The target was the nucleotidyltransferase substrate binding protein like protein.

Target sequence: MRDDSLRFQDIQSAIENIEKYSKCTRQEFMQNELLQVWVVHHLQMIGKAARGISSESRERLSSIPWPKIIGLRNILVHHYFSIDPEEIWRVLEMDIPKLKADLEKITASTNGKDK

Starting nanobody (VHH) binder, numbered sequentially along the chain: EVQLVESGGGVVQPGGSLRLSCAASGFAISNYDMYWYRQAAGIERELIASIYSSGSTHYVDSVKGRFTISRDNSENTMYLQMNSLRAEDTGLYYCAAYESGNGFALFNSKEYWGQGTLVTVSS

Folding the sequences together gives this model.
């Protein structure tokens, strides 16, 4: 609640950590439990940071599916062993790149030196 | 009726170019993220390029720099420009559409798929 920009930075850092080891095929991901755990951990960090962002900033950035991001963390915390790794792969493949792109637009706007 | 129809596939020599189109009907693509997948024989379908409703794009490494995804919301059509084609680019190419607000859900969101257009890169 104190500083939304710190929470946005936390999300960006978690995305970077995910990408550090996630340049792989779906089959490689499905066979690598260590990578699955790594990705799940950082998805939880994204959800935790997202929960700390003010409702005002979430409404301003409504293209980002905040309730679903926060909801994913809650599921992962309580039900990790029930989650099909295929579902985690889909988030990694489709949703993480989109979130990164949306956040980079925000960072570019707020860090603009001239108008 | 909701439909995605791919076109533009064909036979081309290595190093050649093709442009694929994905025409949507029954819904407006303006609120959708659009994707190209390809499926080579004996291999799972793989995501290769994405264009979001915002206009931002993403590519997998194997096509980056060679393929360009684009959209024209007024024509309700997405495109894939494929340059410097290689034999390993051979496969069925599918377009898909997902509503932009449905990311990060663990259960199926509403999605639409085309039937595929065949690209063959051979000497």
């Amino acid at each position: 609640m104190r500083d939304d920009s710190l929470r946005f930075q936390d999300i960006q850092s978690a995305i970077e950590n995910i990408e550090k080891y996630s340049k792989c095929t779906r089959q490689e991901f499905m066979q690598n439990e260590l990578l699955q755990v790594w990705v799940v951990h950082h998805l939880q960090m994204i959800g935790k940071a997202a929960r700390g962002i003010s409702s005002e900033s979430r409404e301003r950035l409504s293209s980002i599916p905040w309730p679903k991001i926060i909801g994913l963390r809650n599921i992962l915390v309580h039900h990790y062993f029930s989650i099909d790794p295929e579902e985690i792969w889909r988030v990694l493949e489709m949703d993480i790149p989109k979130l990164k792109a949306d956040l980079e637009k925000i960072t570019a706007s707020t860090n603009g030196k001239d108008k | 009726e909701v439909q995605l129809v791919e076109s533009g596939g064909g036979v081309v020599q290595p190093g050649g170019s093709l442009r694929l189109s994905c025409a949507a009907s029954g819904f407006a693509i303006s609120n959708y993220d659009m994707y190209w997948y390809r499926q080579a024989a004996g291999i799972e379908r793989e995501l290769i390029a994405s264009i979001y409703s915002s206009g931002s794009t993403h590519y997998v490494d194997s096509v980056k720099g060679r393929f360009t995804i684009s959209r024209d919301n007024s024509e309700n059509t997405m495109y894939l420009q494929m340059n410097s084609l290689r034999a390993e680019d051979t496969g069925l190419y599918y377009c898909a559409a997902y509503e932009s607000g449905n990311g990060f859900a663990l259960f199926n969101s509403k999605e639409y798929w085309g039937q595929g257009t065949l690209v063959t890169v051979s000497s």

All structures and effects on binding came from the computational modelling and scoring of interfaces, not from measurement.

## Mutant 1: Y52D, G101R, F104Y

Y52D, G101R and F104Y were made in the starting design, the first parent. Binder Y52 had contacted target K98, the G101 backbone had hydrogen-bonded to target K68, and F104 had sat among target K68, I69, V91, D95, I96 and L99. Predicted affinity decreased sharply. The mutant could not be placed reliably on the target, and no single mutation could be blamed.

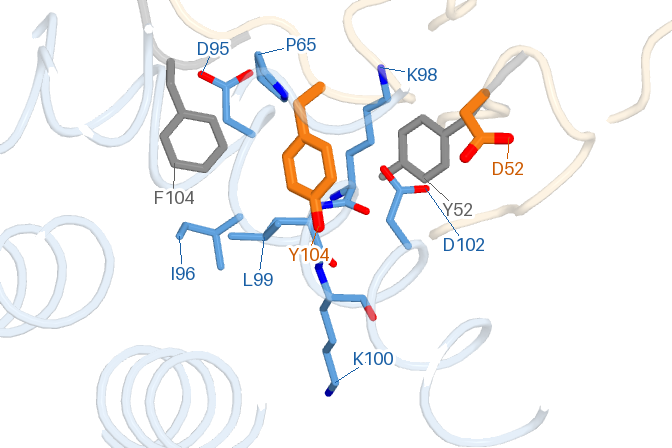
F104Y and Y52D overlaid on the parent's pose near target D95, K98 and L99, with old side chains gray, new ones orange and target residues blue. The close-ups each come from a single predicted structure, whose polar contacts are dashed; the description keeps to bonds found in a majority of the models.

## Mutant 2: S109F

S109F replaced a CDR3 serine that had no stable target contact. Predicted affinity was essentially unchanged, and the parent was kept. The phenylalanine lay against target R90, a contact that apparently added little by itself.

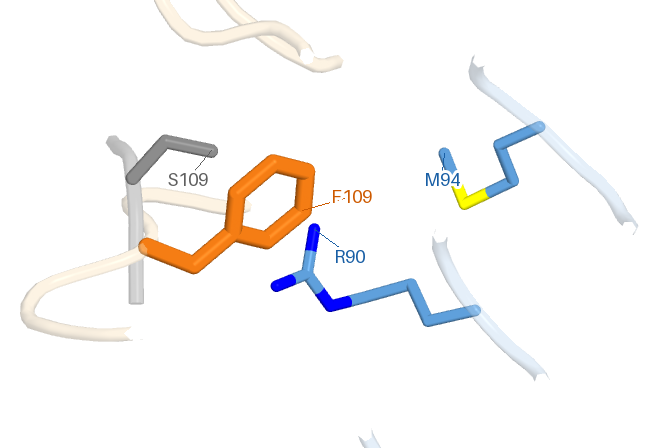
S109F with target R90 and M94.

## Mutant 3: E111R

E111R reversed the charge of a CDR3 residue that had not consistently touched the target. The mutant was far superior by the score and became the parent. The arginine packed against target M94, despite lying near the like charge of target R90. Binder Y37 gained a hydrogen bond to target E93, while binder N102 lost one to target K68. A positive charge may have suited a helix bearing the acidic target residues E93 and D95, although the arginine formed no salt bridge.

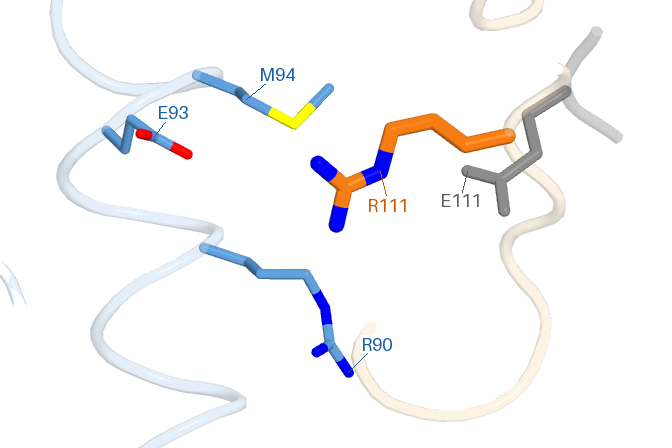
E111R with target R90, E93 and M94.

## Mutant 4: L106S

L106S altered a CDR3 leucine that had rested on target L72, I75, I83 and E87. The result was a predicted loss. Serine only grazed target K68 and R90, while binder F107 picked up contacts with target L72 and E87. A small polar side chain probably could not cover this largely hydrophobic patch, even with its neighbour's help.

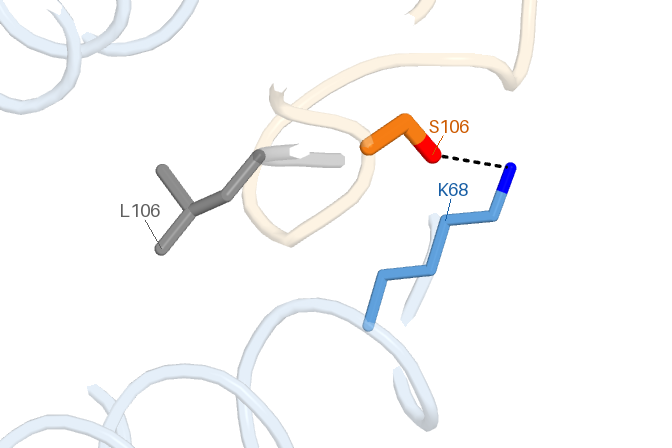
L106S near target K68, with the parent overlaid on the mutant's pose.

## Mutant 5: F104W

F104W enlarged the CDR3 ring in the pocket lined by target K68, I69, L72, V91, D95, I96 and L99. The two designs were comparable by the score, so phenylalanine stayed. Tryptophan kept these contacts and the backbone hydrogen bond to target D95, and also reached target L43 and I46, while binder A105 lost contact with target K68. The pocket seemed to accept a larger hydrophobic ring without net benefit.

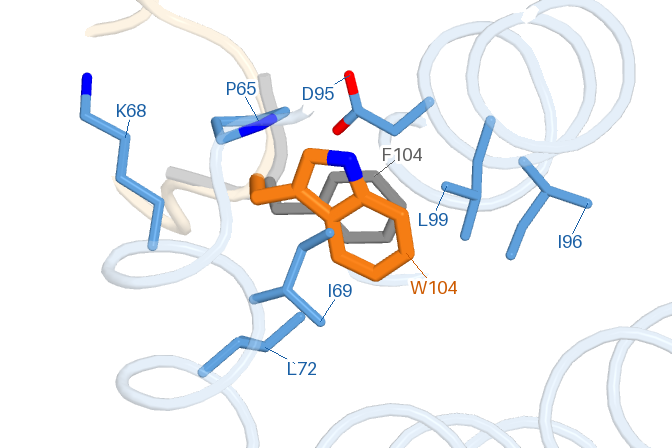
F104W with target I69, L72, I96 and L99.

## Mutant 6: F104Y

F104Y added a hydroxyl to the same ring, which had been surrounded by target I69, L72, V91 and I96. A large predicted loss followed. The binder shifted, and tyrosine left those residues to lie against target P65, D95, K98 and L99 and hydrogen-bond to target D102. Binder Y52 and A105 found new contacts, but Y37 and G101 lost their hydrogen bonds to the target. The likely cause was the cost of burying a hydroxyl among nonpolar side chains, since the bulkier tryptophan had been tolerated.

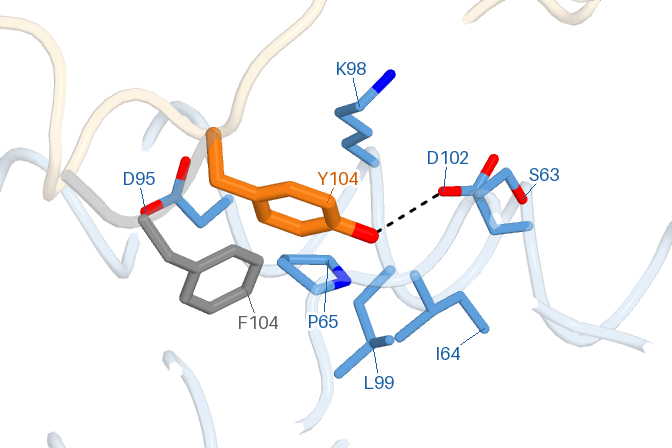
F104Y near target P65, K98 and D102, with the parent overlaid on the mutant's pose.

## Mutant 7: N102Y

N102Y changed a CDR3 asparagine that had only brushed target K68. Predicted affinity decreased. Tyrosine made no lasting target contact, and so small a change in contacts did not explain the result.

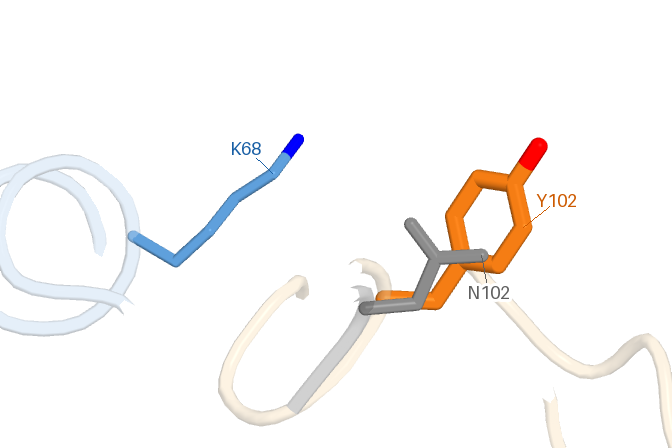
N102Y with target K68.

## Mutant 8: Y35K, S54I, L106I

Y35K, S54I and L106I spanned all three CDRs. Binder Y35 had packed against target M94, S54 had hydrogen-bonded to target K105, and L106 had covered the patch around target I75. The mutant was far inferior by the score. Its binding mode was uncertain, so the effects of losing an aromatic ring, removing a hydroxyl and moving a side-chain branch could not be traced.

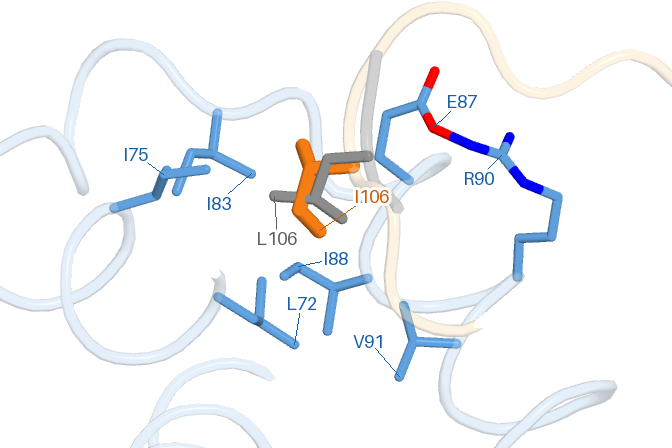
L106I with target L72, I75, I83 and E87.

## Mutant 9: R111W

R111W replaced the binder arginine that lay on target M94, close to target R90. Predicted affinity decreased greatly. Tryptophan still touched target M94, suggesting that arginine's advantage over both glutamate and tryptophan came from its charge rather than from packing alone.

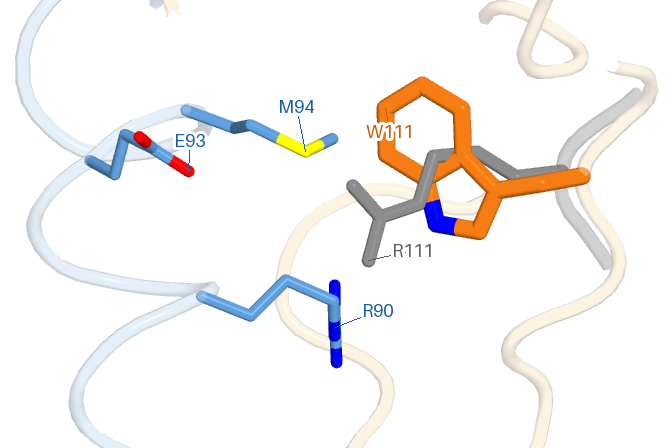
R111W with target R90, E93 and M94.

## Mutant 10: Y52W, E99D, S109G

Y52W, E99D and S109G were combined. Binder Y52, in CDR2, had packed against target K98 and hydrogen-bonded to its backbone, whereas E99 and S109 had no regular partners on the target. The predicted loss was large. Tryptophan contacted target P97, K98 and A101 without the hydrogen bond, aspartate stayed out of contact, and glycine skimmed target R90. Binder A105 also left target K68. The missing hydrogen bond or an altered CDR3 shape may have contributed.

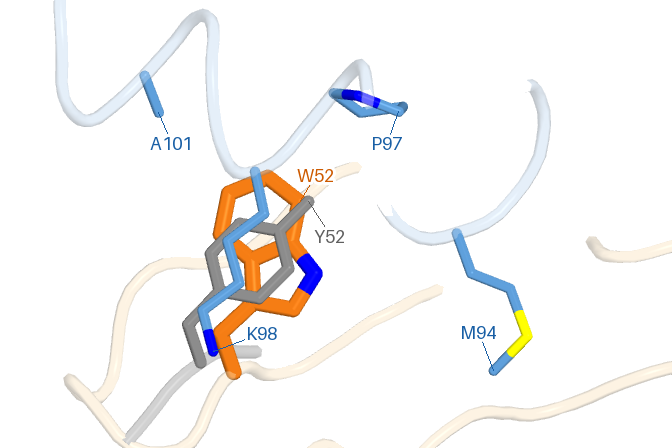
Y52W with target P97, K98 and A101.

## Mutant 11: Y52I, S100W, F104Y

Y52I, S100W and F104Y changed two binder residues that had hydrogen-bonded to target K98, along with the pocket phenylalanine. By the score, the mutant was markedly inferior. No dependable complex emerged. F104Y alone had caused a large predicted loss and may have been sufficient here.

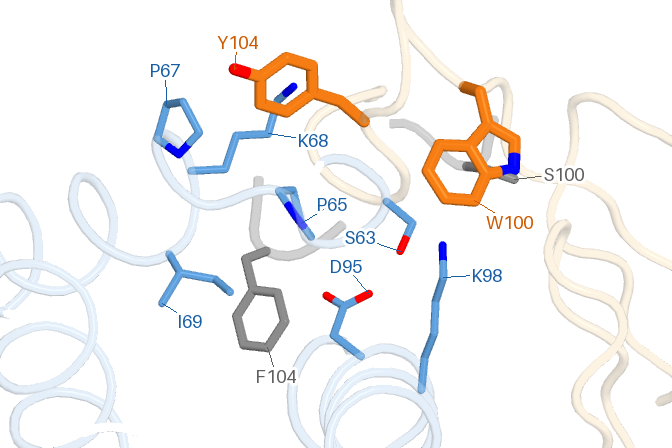
F104Y and S100W overlaid on the parent's pose near target P65, K68 and K98.

## Mutant 12: Y52R

Y52R exchanged the binder tyrosine lying against target K98 for a basic residue. Predicted affinity decreased steeply. The binder had no well-defined placement, plausibly because it had lost the ring's packing and brought a positive charge next to the lysine.

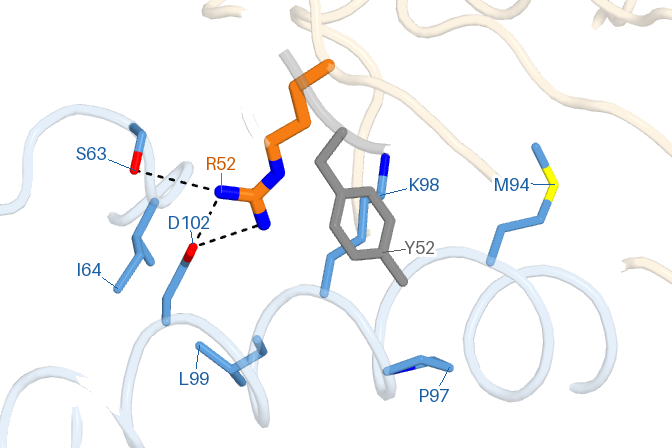
Y52R with target P97, K98 and D102.

## Mutant 13: D33M, Y52H, F107Q

D33M, Y52H and F107Q were made together. Binder D33 had formed a salt bridge with target K98, Y52 had contacted the same lysine, and F107 had touched target I75. The combination gave a large predicted loss. The modelled arrangement was unreliable, and weaker charge pairing and packing around target K98 was only one possible cause.

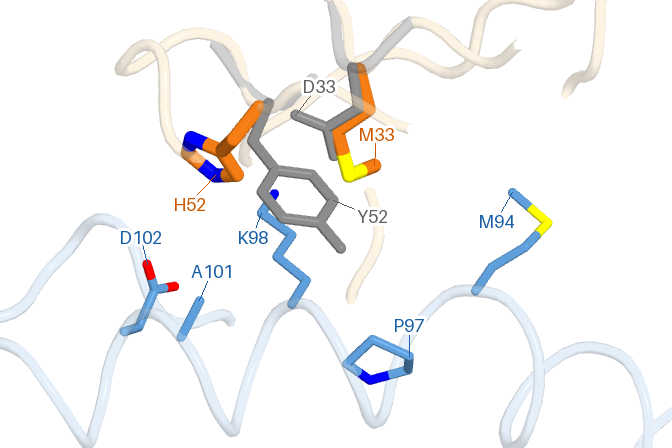
Y52H and D33M overlaid on the parent's pose near target M94, P97 and K98.

## Mutant 14: S54T, Y98R, S109F

S54T, Y98R and S109F were made together. Binder S54 had hydrogen-bonded to target K105, Y98 had rested on target M94, and S109 had lacked a stable contact. Predicted affinity increased, and this mutant, still carrying E111R, became the parent.

Binder R98 kept the packing against target M94 and added a salt bridge to target D95. The new phenylalanine covered target R90 and M94, and the threonine made a backbone hydrogen bond with target K105, while binder Y37 lost its bond to target E93. The salt bridge was a plausible contributor, and S109F had been neutral in the starting design, but no mutation's share was isolated here.

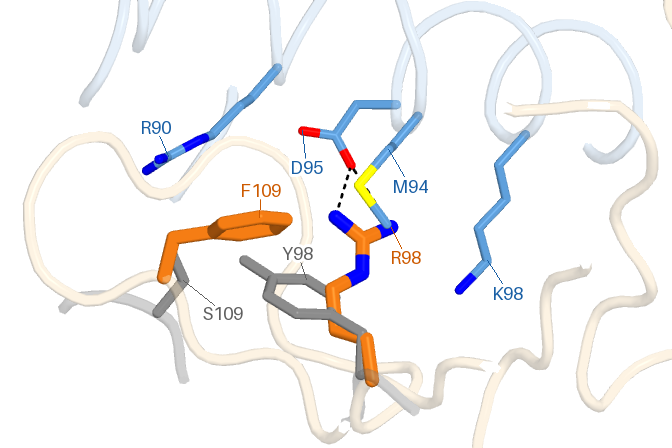
Y98R and S109F with target R90, M94 and D95.

## Mutant 15: G101R, F104W, L106F

G101R, F104W and L106F enlarged three CDR3 residues that had engaged target K68, the pocket and the adjacent hydrophobic patch, respectively. The mutant proved far inferior by the score. No convincing binding mode was found. Because F104W had been tolerated in an earlier parent, the other two mutations or the combined bulk were more likely responsible.

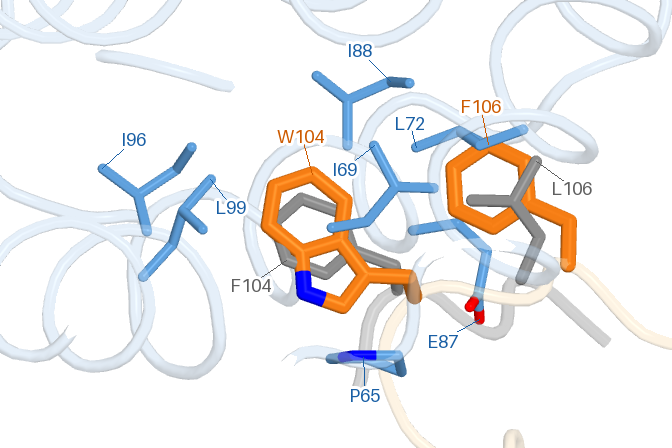
F104W and L106F with target I69, L72, E87 and I96.

## Mutant 16: H58Y

H58Y changed the CDR2 ring lying on target P97. Predicted affinity held roughly level, and histidine was retained. Tyrosine touched the same proline, and binder Y37 gained packing and a hydrogen bond with target E93. Either flat ring appeared adequate against the proline.

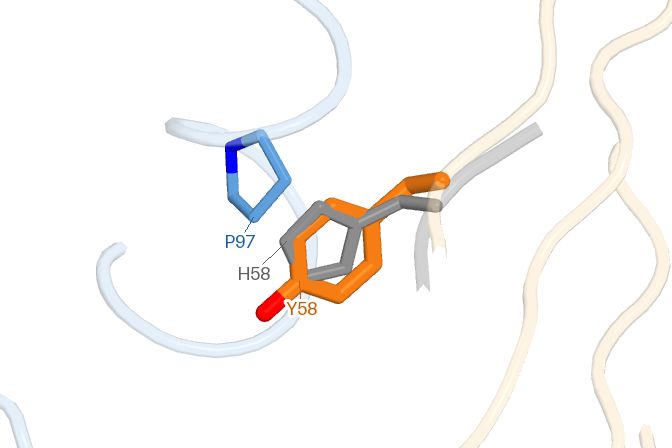
H58Y with target P97.

## Mutant 17: Y52I, S56D, F104H

Y52I, S56D and F104H were combined. In this parent, binder Y52 had packed against target K98 and A101, S56 had lightly touched target A101 and K105, and F104 had filled the pocket. Predicted affinity decreased sharply. The complex was poorly defined. A polar histidine probably suited the pocket badly, though its effect was not separated from the others.

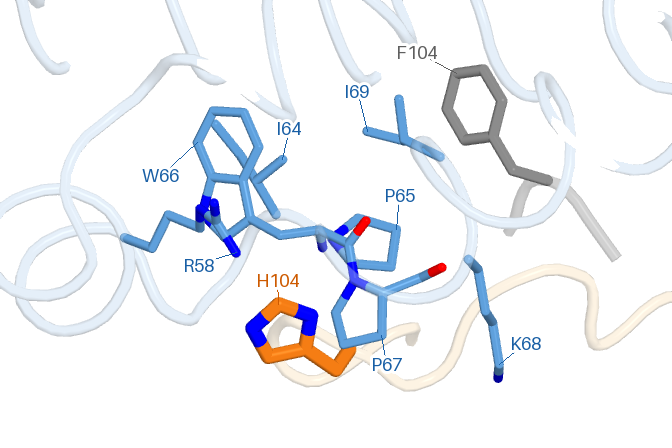
F104H overlaid on the parent's pose near target P65, K68 and I69.

## Mutant 18: R98Y, G103E, F104L

R98Y, G103E and F104L all lay in CDR3. Binder R98 had paired with target D95, G103 had grazed target P65, K68 and D95, and F104 had occupied the pocket. A large predicted loss resulted. Tyrosine retained contact with target M94 but not the salt bridge, and leucine no longer reached target K68, I96 or L99. Glutamate paired with target K98 but sat near the acidic target D102. Binder T54 and S100 lost backbone hydrogen bonds, and F107 left target I83. Together, these changes probably outweighed the new salt bridge.

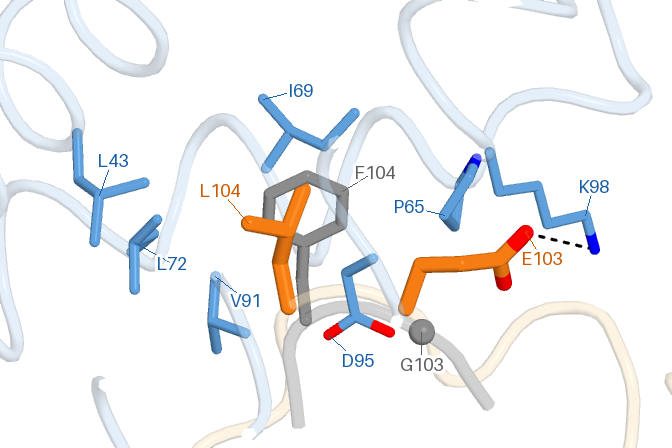
F104L and G103E with target I69, V91, D95 and K98.

## Mutant 19: T54H, N102D, F109E

T54H, N102D and F109E replaced binder residues that had, respectively, hydrogen-bonded to target K105, hydrogen-bonded to target K68, and covered target R90 and M94. There was no clear predicted gain or loss, and the parent was kept. Histidine hydrogen-bonded to target D102 and K105, while aspartate and glutamate formed salt bridges with target K68 and R90. These bonds may only have offset the cost of shedding water and the lost packing on target M94.

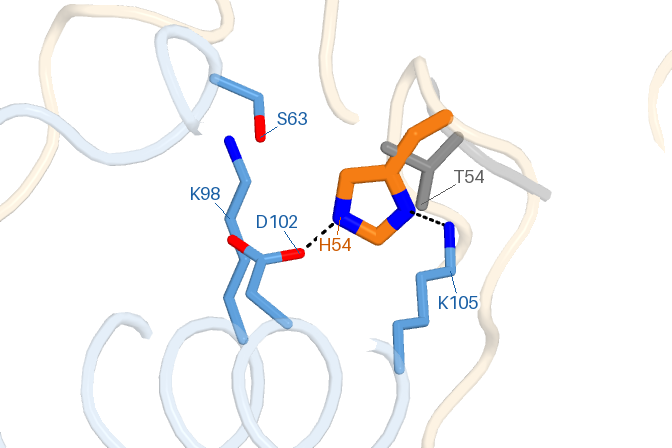
T54H with target D102 and K105.

## Final design

The best design was mutant 14, which carried S54T, Y98R, S109F and E111R. It was far superior to the start by the score, and its interface was predicted with confidence.

Final sequence: EVQLVESGGGVVQPGGSLRLSCAASGFAISNYDMYWYRQAAGIERELIASIYSTGSTHYVDSVKGRFTISRDNSENTMYLQMNSLRAEDTGLYYCAARESGNGFALFNFKRYWGQGTLVTVSS

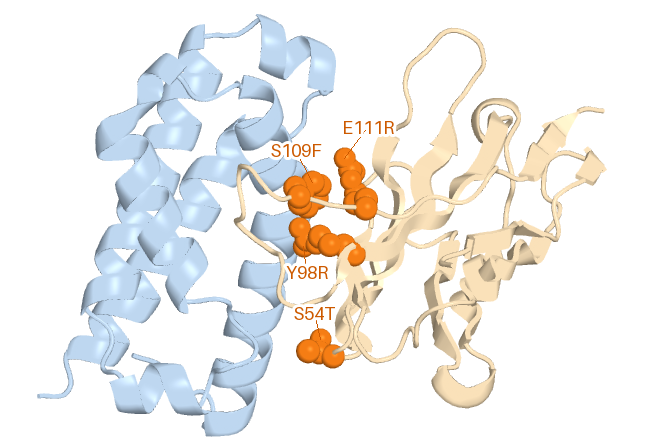
The final complex, with the target pale blue, the binder pale orange and the side chains that differ from the start as orange spheres.

## What the predictions favored

The predictions favored two hydrophobic anchors in CDR3. Phenylalanine or tryptophan at binder position 104 filled the pocket around target I69, V91, I96 and L99, and leucine at binder position 106 covered target L72, I75 and I83. Arginine was preferred at binder position 111, beside target M94 and its acidic neighbours. Binder R98, paired with target D95, was favored in combination with binder T54 and F109. Around target K98, the best design kept binder Y52 and D33, and every mutant that replaced this tyrosine was far inferior by the score, although only Y52R was tested alone.

The binder changes to avoid were a hydroxyl on the ring at 104, serine at 106, arginine at 52, tyrosine at 102, and glutamate or tryptophan at 111. Positions 58 and 109 were more permissive, and additional contacts did not by themselves ensure a predicted gain.